# Reading a minibinder interface on a gammaproteobacterial cytoplasmic protein

Target, a cytoplasmic protein from Gammaproteobacteria or possibly one domain of it: MTLQLSDLLPILSEHEGWQIETNEQTLVLRNEDNIEAYLAVAGEQILVEVLLFPQDQVKDVNALNDEILRTHMMFPLSTIGLNTIDGHSYYIAFGSLSSQSNAQSVVIEVATLFRNVEAFIELYQEHLAETV

Starting minibinder, 92 residues: SLFGSPEEDENDIDREFMREFLDGLPIFARIFIYPLTPKQRRIILNWLLRLAGNQMGLLIEFLEELEEYARDHPEVQEVVREFIAKARARAQ

Folding the sequences together gives this model.
């Protein structure tokens, strides 16, 4: 009834494109393009997220934020937010499901998030300062 | 049981992915037509071609409906028609 990480691990492991590691209370999924997704169950929620890029690499934060707010809704099942990790702000792509969801919905959510992340990176790349 | 292994066939995932875009076409079209730049439209269309997989038929259906939504925007219709042709070539 309520999905836990122990229920999700075998189901997600059946997907032939994902390498999965368990890290305490989190599943770390890596796809064939080396994008990492972090999945956790937090009470009634299943959260899956992908780190996009740090805010300090963004040339004009207000311009990017406005563009994200105007465009992220074109991508189903995923959204974009800001999170602080070790004192640094990062843009994250994420999705949230009820822990009462069926397991196939979780697989679709993860697959959709990985695919949307490719689009998010390409779409917003012009806002990033070049790095060496 | 009904709760056996999840579907891992890339065709089934591709189908569900494309159906989500079809269901959300009005929201997609509004954003695609108005705030996106021509370069961004090409980025999105190329991305859809890469990710449609074996579901080029659903992608073509989606693009044909998007072209109709763009009936008052000839420049948008033009790039959509270009990608309809690309999708048809890949479907063969």
């Amino acid at each position: 009834m309520t999905l836990q990480l122990s229920d999700l691990l075998p189901i997600l492991s059946e997907h032939e494109g994902w390498q999965i590691e368990t890290n305490e209370q989190t599943l770390v999924l890596r796809n064939e393009d080396n994008i990492e997704a972090y999945l956790a169950v937090a009470g009634e929620q299943i959260l899956v997220e992908v780190l996009l890029f740090p805010q300090d690499q963004v040339k004009d934060v207000n311009a990017l934020n406005d563009e994200i707010l105007r465009t992220h809704m074109m991508f189903p099942l995923s959204t974009i937010g800001l999170n602080t990790i070790d004192g640094h702000s990062y843009y994250i792509a994420f999705g949230s499901l009820s822990s009462q969801s069926n397991a196939q919905s979780v697989v679709i959510e993860v697959a959709t998030l990985f695919r949307n992340v490719e689009a998010f990176i390409e779409l917003y790349q012009e806002h990033l300062a070049e790095t060496v | 049981s009904l709760f056996g292994s999840p579907e891992e066939d890339e065709n089934d995932i591709d189908r569900e992915f494309m159906r989500e875009f079809l269901d959300g076409l009005p929201i997609f079209a509004r954003i695609f037509i108005y705030p996106l730049t021509p370069k961004q439209r090409r980025i999105i269309l190329n991305w859809l071609l890469r990710l449609a997989g074996n579901q080029m038929g659903l992608l073509i259906e989606f693009l044909e409906e998007l072209e109709e939504y763009a009936r008052d925007h000839p420049e948008v219709q033009e790039v959509v028609r270009e990608f309809i042709a690309k999708a048809r070539a890949r479907a063969q």

The site has a hydrophobic stretch at target M73 to L77, with acidic E67, E118, E122 and E126 and basic R115 around it. The binder meets it mainly with helices 1 and 2. All structures and binding effects here are computed predictions, not measurements.

Each round makes one or more swaps in the parent, meaning the best binder so far.

## Round 1: W47R

Computed binding goes down, and the parent stays. In helix 2, binder W47 rests against target F75, R115 and A119 and hydrogen-bonds to the R115 backbone. Arginine keeps the A119 contact and forms salt bridges with target E118 and E122, while binder R50 loses its bridge to E118. The new charge pairs apparently cannot replace a large ring that supplies both hydrophobic contact and a hydrogen bond.

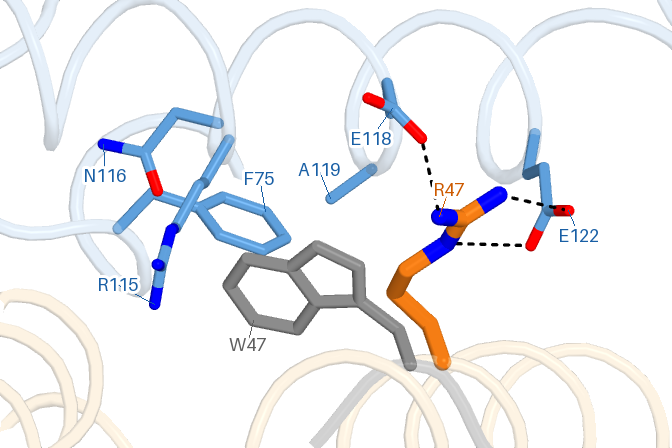
W47R, with the old side chain in gray, the new one in orange, and target F75, R115, N116, E118, A119 and E122 in blue. Here and below, any dashes link polar atoms that lie close in one sampled model; some don't hold up in repeat predictions, and the text doesn't count them.

## Round 2: L51Y

This swap sends computed binding far down and is dropped. Binder L51, in helix 2, lies against target R115. The tyrosine variant has no reliably predicted placement, so its contacts cannot explain the loss. One possibility is that the hydroxyl-tipped ring fits poorly here.

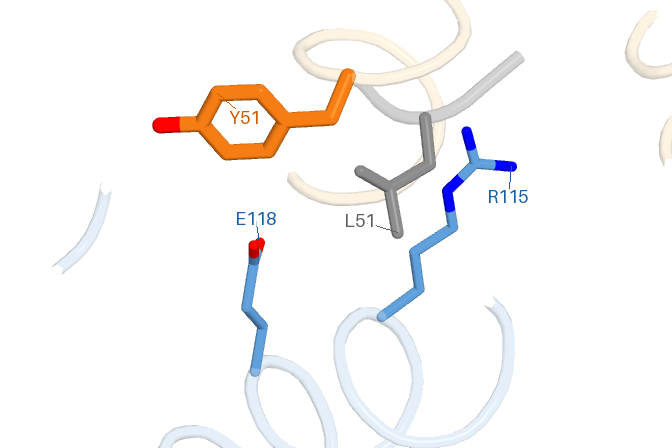
L51Y laid onto the parent's pose, with target R115 and E118.

## Round 3: I44L

Computed binding drops sharply, so I44 stays. This helix 2 residue sits against target F75 and L123, and with leucine the complex cannot be modelled with confidence. The two side chains have the same size and similar hydrophobicity, which suggests that the position of the branch matters.

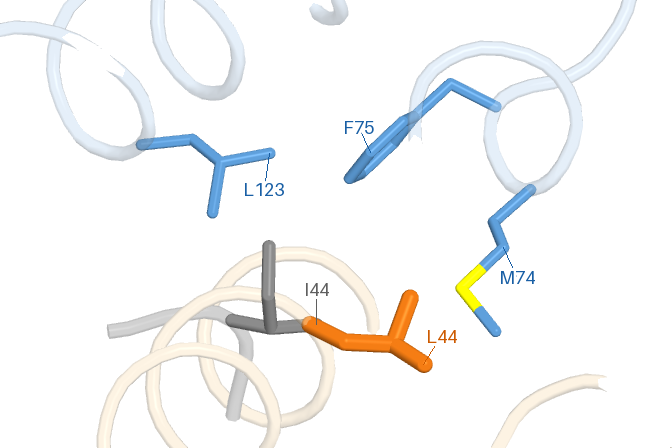
I44L beside target M74, F75 and L123.

## Round 4: Q40I

The result is a large fall in computed binding, and the parent is unchanged. Binder Q40, in helix 2, hydrogen-bonds to target E67 and contacts L123. How the variant would sit is uncertain, but isoleucine's side chain cannot make that bond and may leave the acid without a polar partner.

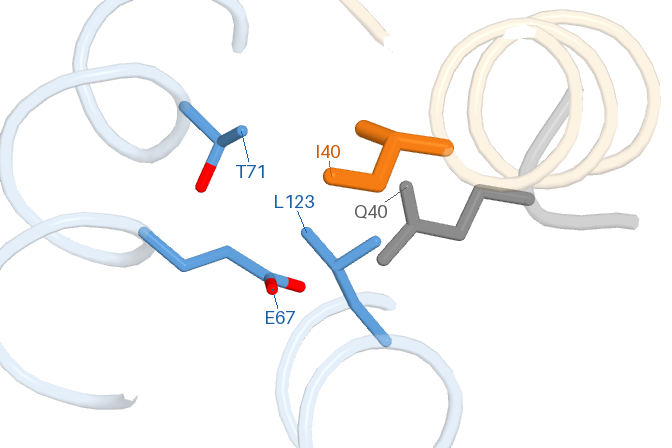
Q40I with target E67, T71 and L123.

## Round 5: P35E

Computed binding goes up, and P35E is carried forward. At the end of binder helix 1, proline only grazes target R70, whereas glutamate settles against it. A longer, negative side chain plausibly suits this arginine, although no salt bridge is modelled.

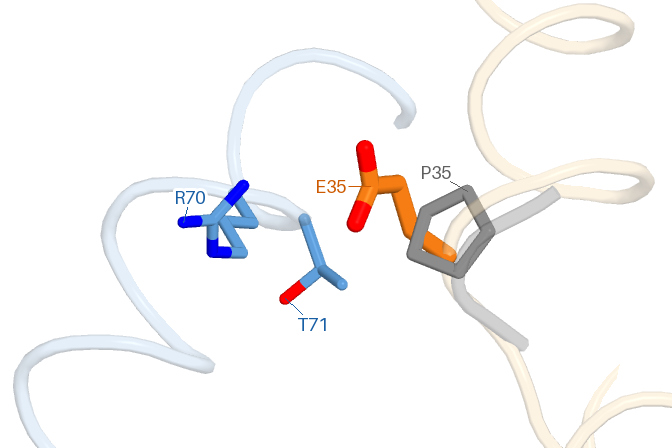
P35E near target R70 and T71.

## Round 6: F17A

With alanine, computed binding goes down, so F17 is retained. The ring extends from binder helix 1 onto target T112 and R115, while alanine makes only a glancing contact with R115. The lost surface is the likely cost, since even a charged arginine offers a hydrocarbon stem for a ring to lie against.

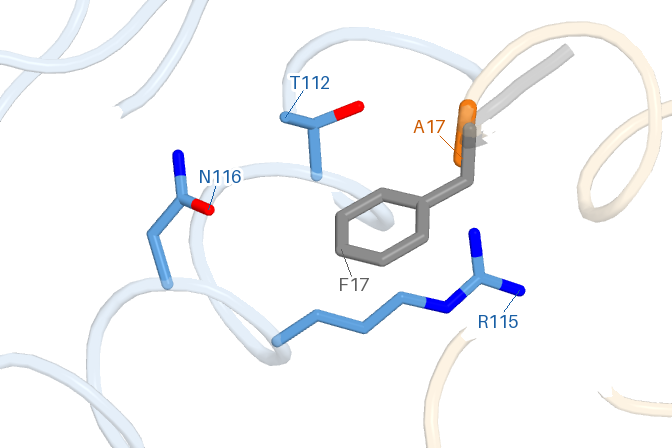
F17A facing target T112, R115 and N116.

## Round 7: P6H + F28M

Together these swaps bring computed binding down, and neither is kept. Both are in helix 1. Binder P6 leans on target E16, which histidine hardly reaches. Methionine preserves F28's contact with target M74, but binder F32 loses its own contact there. Either change could be responsible.

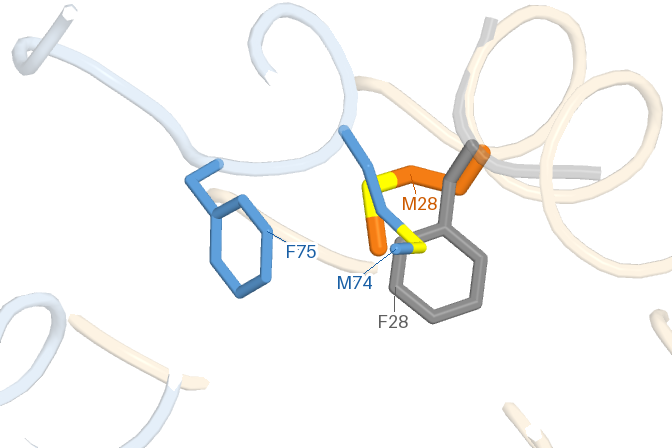
F28M beside target M74 and F75.

## Round 8: L36F + Q40L

Computed binding goes far down, and the pair is discarded. In the binder loop, L36 touches target M74, and phenylalanine extends this to T71 and L123, while binder F32 loses M74. Leucine at binder position 40 keeps L123 but gives up the hydrogen bond to target E67.

That echoes round 4 and suggests position 40 needs a polar group. Crowding by the larger loop residue could also contribute.

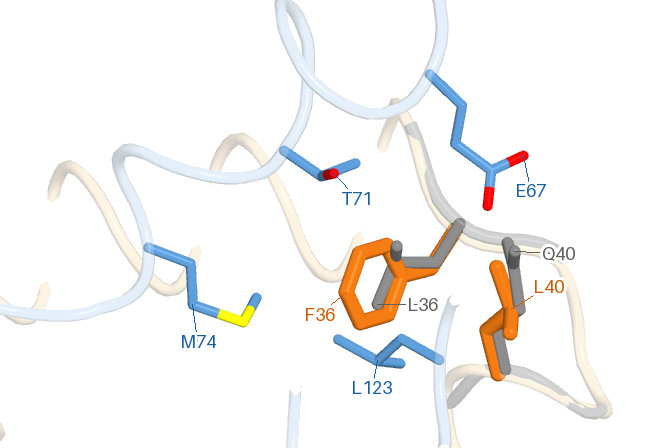
L36F + Q40L with target E67, T71, M74 and L123.

## Round 9: D12F + I27V

The pair moves computed binding up, and both helix 1 swaps enter the parent. Binder D12 has no persistent partner, whereas phenylalanine reaches target I108. Valine keeps the contact I27 makes with target M73. Elsewhere, binder S1 gains a backbone hydrogen bond to target E14, binder E10 loses its salt bridge to R115, and binder F17 loses contact with T112.

Covering hydrophobic I108 is an appealing explanation, but neither swap is tested alone.

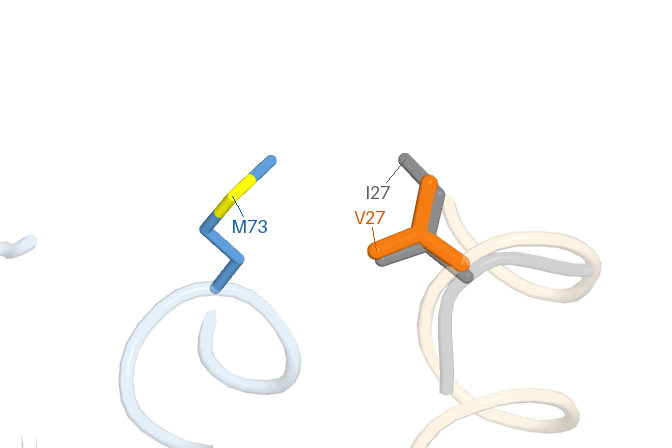
I27V next to target M73.

## Round 10: K39R + L51I

Computed binding holds about level, so the parent stays. In helix 2, arginine turns K39's faint contact with target E126 into a salt bridge, and isoleucine meets target R115 as leucine does. Binder Q40 gains a hydrogen bond to E126 and binder F17 regains T112, while binder I13 loses target A111. Added polar contacts do not necessarily give a net predicted gain.

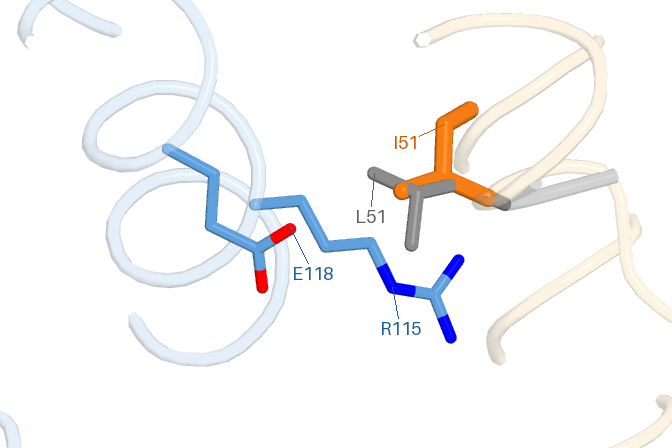
L51I with target R115 and E118.

## Round 11: Q40K

Lysine takes computed binding up and is kept. Where glutamine hydrogen-bonds to target E67, lysine forms salt bridges with E67 and E126 and still lies along L123. Binder F12 also picks up target Q104, while binder S1 loses its backbone bond to E14.

Lysine seems to match both features of this spot, with a hydrocarbon stem for the leucine and a positive tip for the acids. The isoleucine and leucine tried here offer only hydrocarbon.

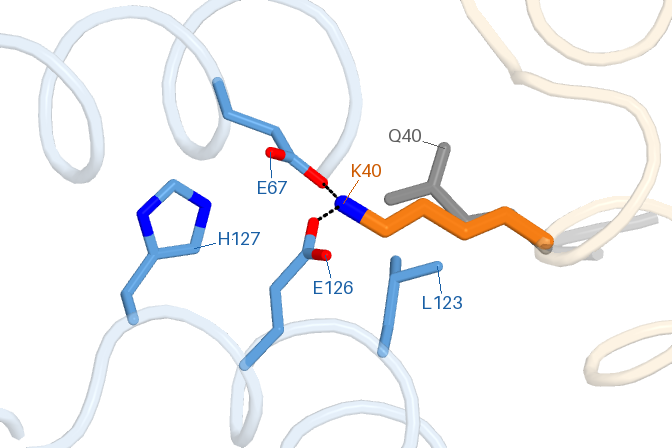
Q40K among target E67, L123, E126 and H127.

## Round 12: E20R

There is little change in computed binding, and E20 stays. Both side chains reach from binder helix 1 to target P76 and L77. Those partners are nonpolar, so the contact probably depends more on the side chain's stem than on its charge.

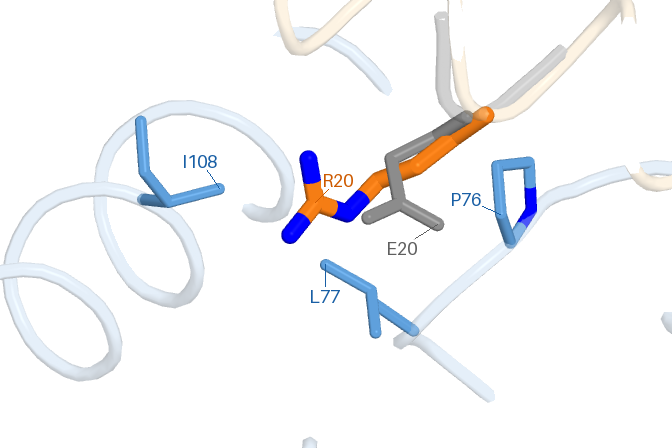
E20R near target P76, L77 and I108.

## Round 13: D9M

Computed binding rises, making this variant the parent. Early in helix 1, binder D9 has no lasting target contact. Methionine fits against target E14, H15 and V107. Binder L2 and F3 also gain backbone hydrogen bonds to E14, and binder E10 hydrogen-bonds to H15.

A flexible, nonpolar side chain may help seat the binder's whole N-terminal end. Removing a negative charge near target E14 could help too.

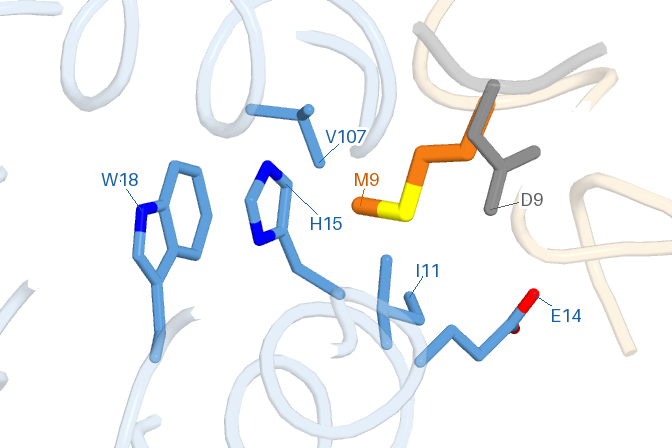
D9M with target I11, E14, H15, W18 and V107.

## Round 14: L51F

Computed binding is essentially unchanged, and leucine is retained. Phenylalanine keeps the contact with target R115 and adds a backbone hydrogen bond to it. Binder W47 gains target N116, binder R50 trades its salt bridge with target E122 for one with target D33, and binder K40 loses some contact with E126.

These shifts may cancel out. Since phenylalanine is tolerated, tyrosine's loss in round 2 more likely involves its hydroxyl than its ring.

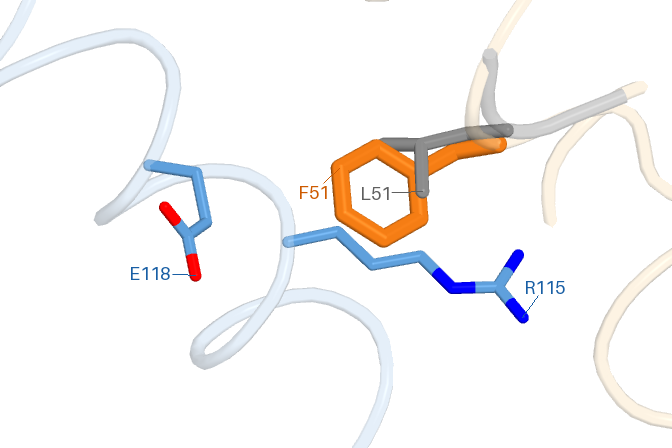
L51F beside target R115 and E118.

## Round 15: E20R

On the parent that now carries M9, this swap again leaves computed binding about the same and is not kept. Arginine retains glutamate's contacts with target P76 and L77 and also reaches I108, with no evident benefit.

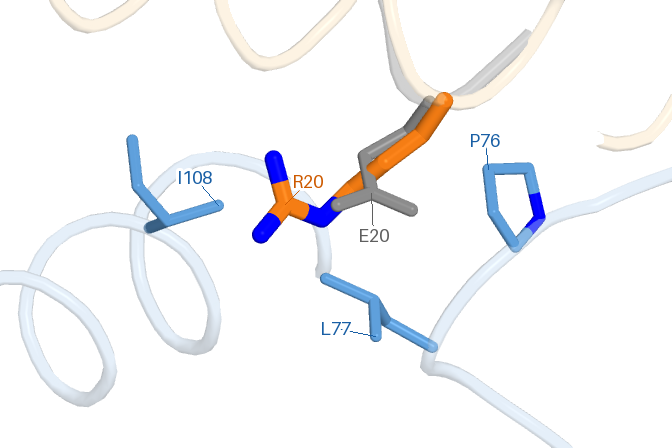
E20R with target P76, L77 and I108.

## Round 16: M9D + F12E

Computed binding goes down, and the parent stands. Binder M9 contacts target E14, H15 and V107, and binder F12 contacts Q104 and I108, but neither acidic replacement holds a stable contact. Binder L2 also loses its backbone bond to E14 and its contacts with target A103 and Q104.

M9D undoes the gain of round 13, so it probably contributes. The share due to F12E is not isolated.

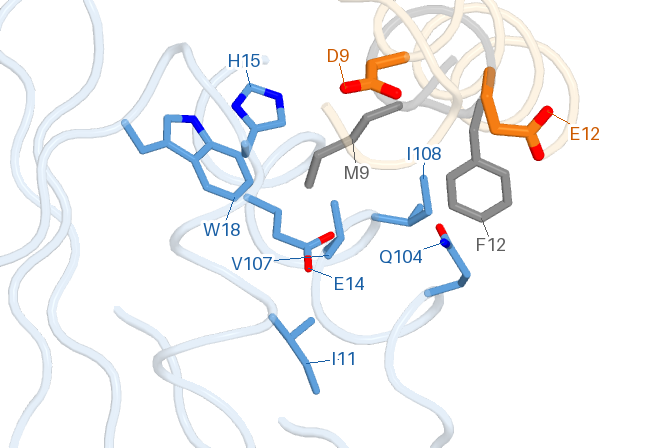
M9D + F12E with target I11, E14, H15, W18, Q104, V107 and I108.

## The best design and what the target wants

The best design is the parent from round 13, carrying D9M + D12F + I27V + P35E + Q40K. Its computed binding is far above the start's, and its interface is predicted with confidence.

Final sequence: SLFGSPEEMENFIDREFMREFLDGLPVFARIFIYELTPKKRRIILNWLLRLAGNQMGLLIEFLEELEEYARDHPEVQEVVREFIAKARARAQ

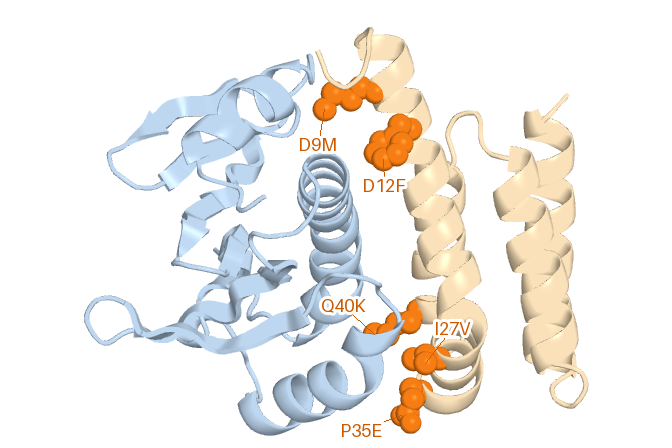
The final complex, with the target in pale blue, the binder in pale orange and the side chains that differ from the start as orange spheres.

The predictions favor a hydrophobic center with specific shapes: binder W47 and I44 against target F75, and binder F17 against T112 and R115. Binder F28, I31, F32 and L36 surround target M74, though their individual contributions are untested.

Toward the N-terminus, they favor methionine at binder position 9 against target E14, H15 and V107. Phenylalanine at 12 covers I108, but its support comes from paired swaps. Charge is favored where it has a partner, with binder K40 between target E67 and E126, and binder E35 beside R70.

Binder position 20 accepts glutamate or arginine. Position 51 accepts leucine, phenylalanine or, alongside K39R, isoleucine. The predictions argue against arginine at 47, alanine at 17, leucine at 44, tyrosine at 51, a purely hydrophobic side chain at 40, and a pair of acids at 9 and 12.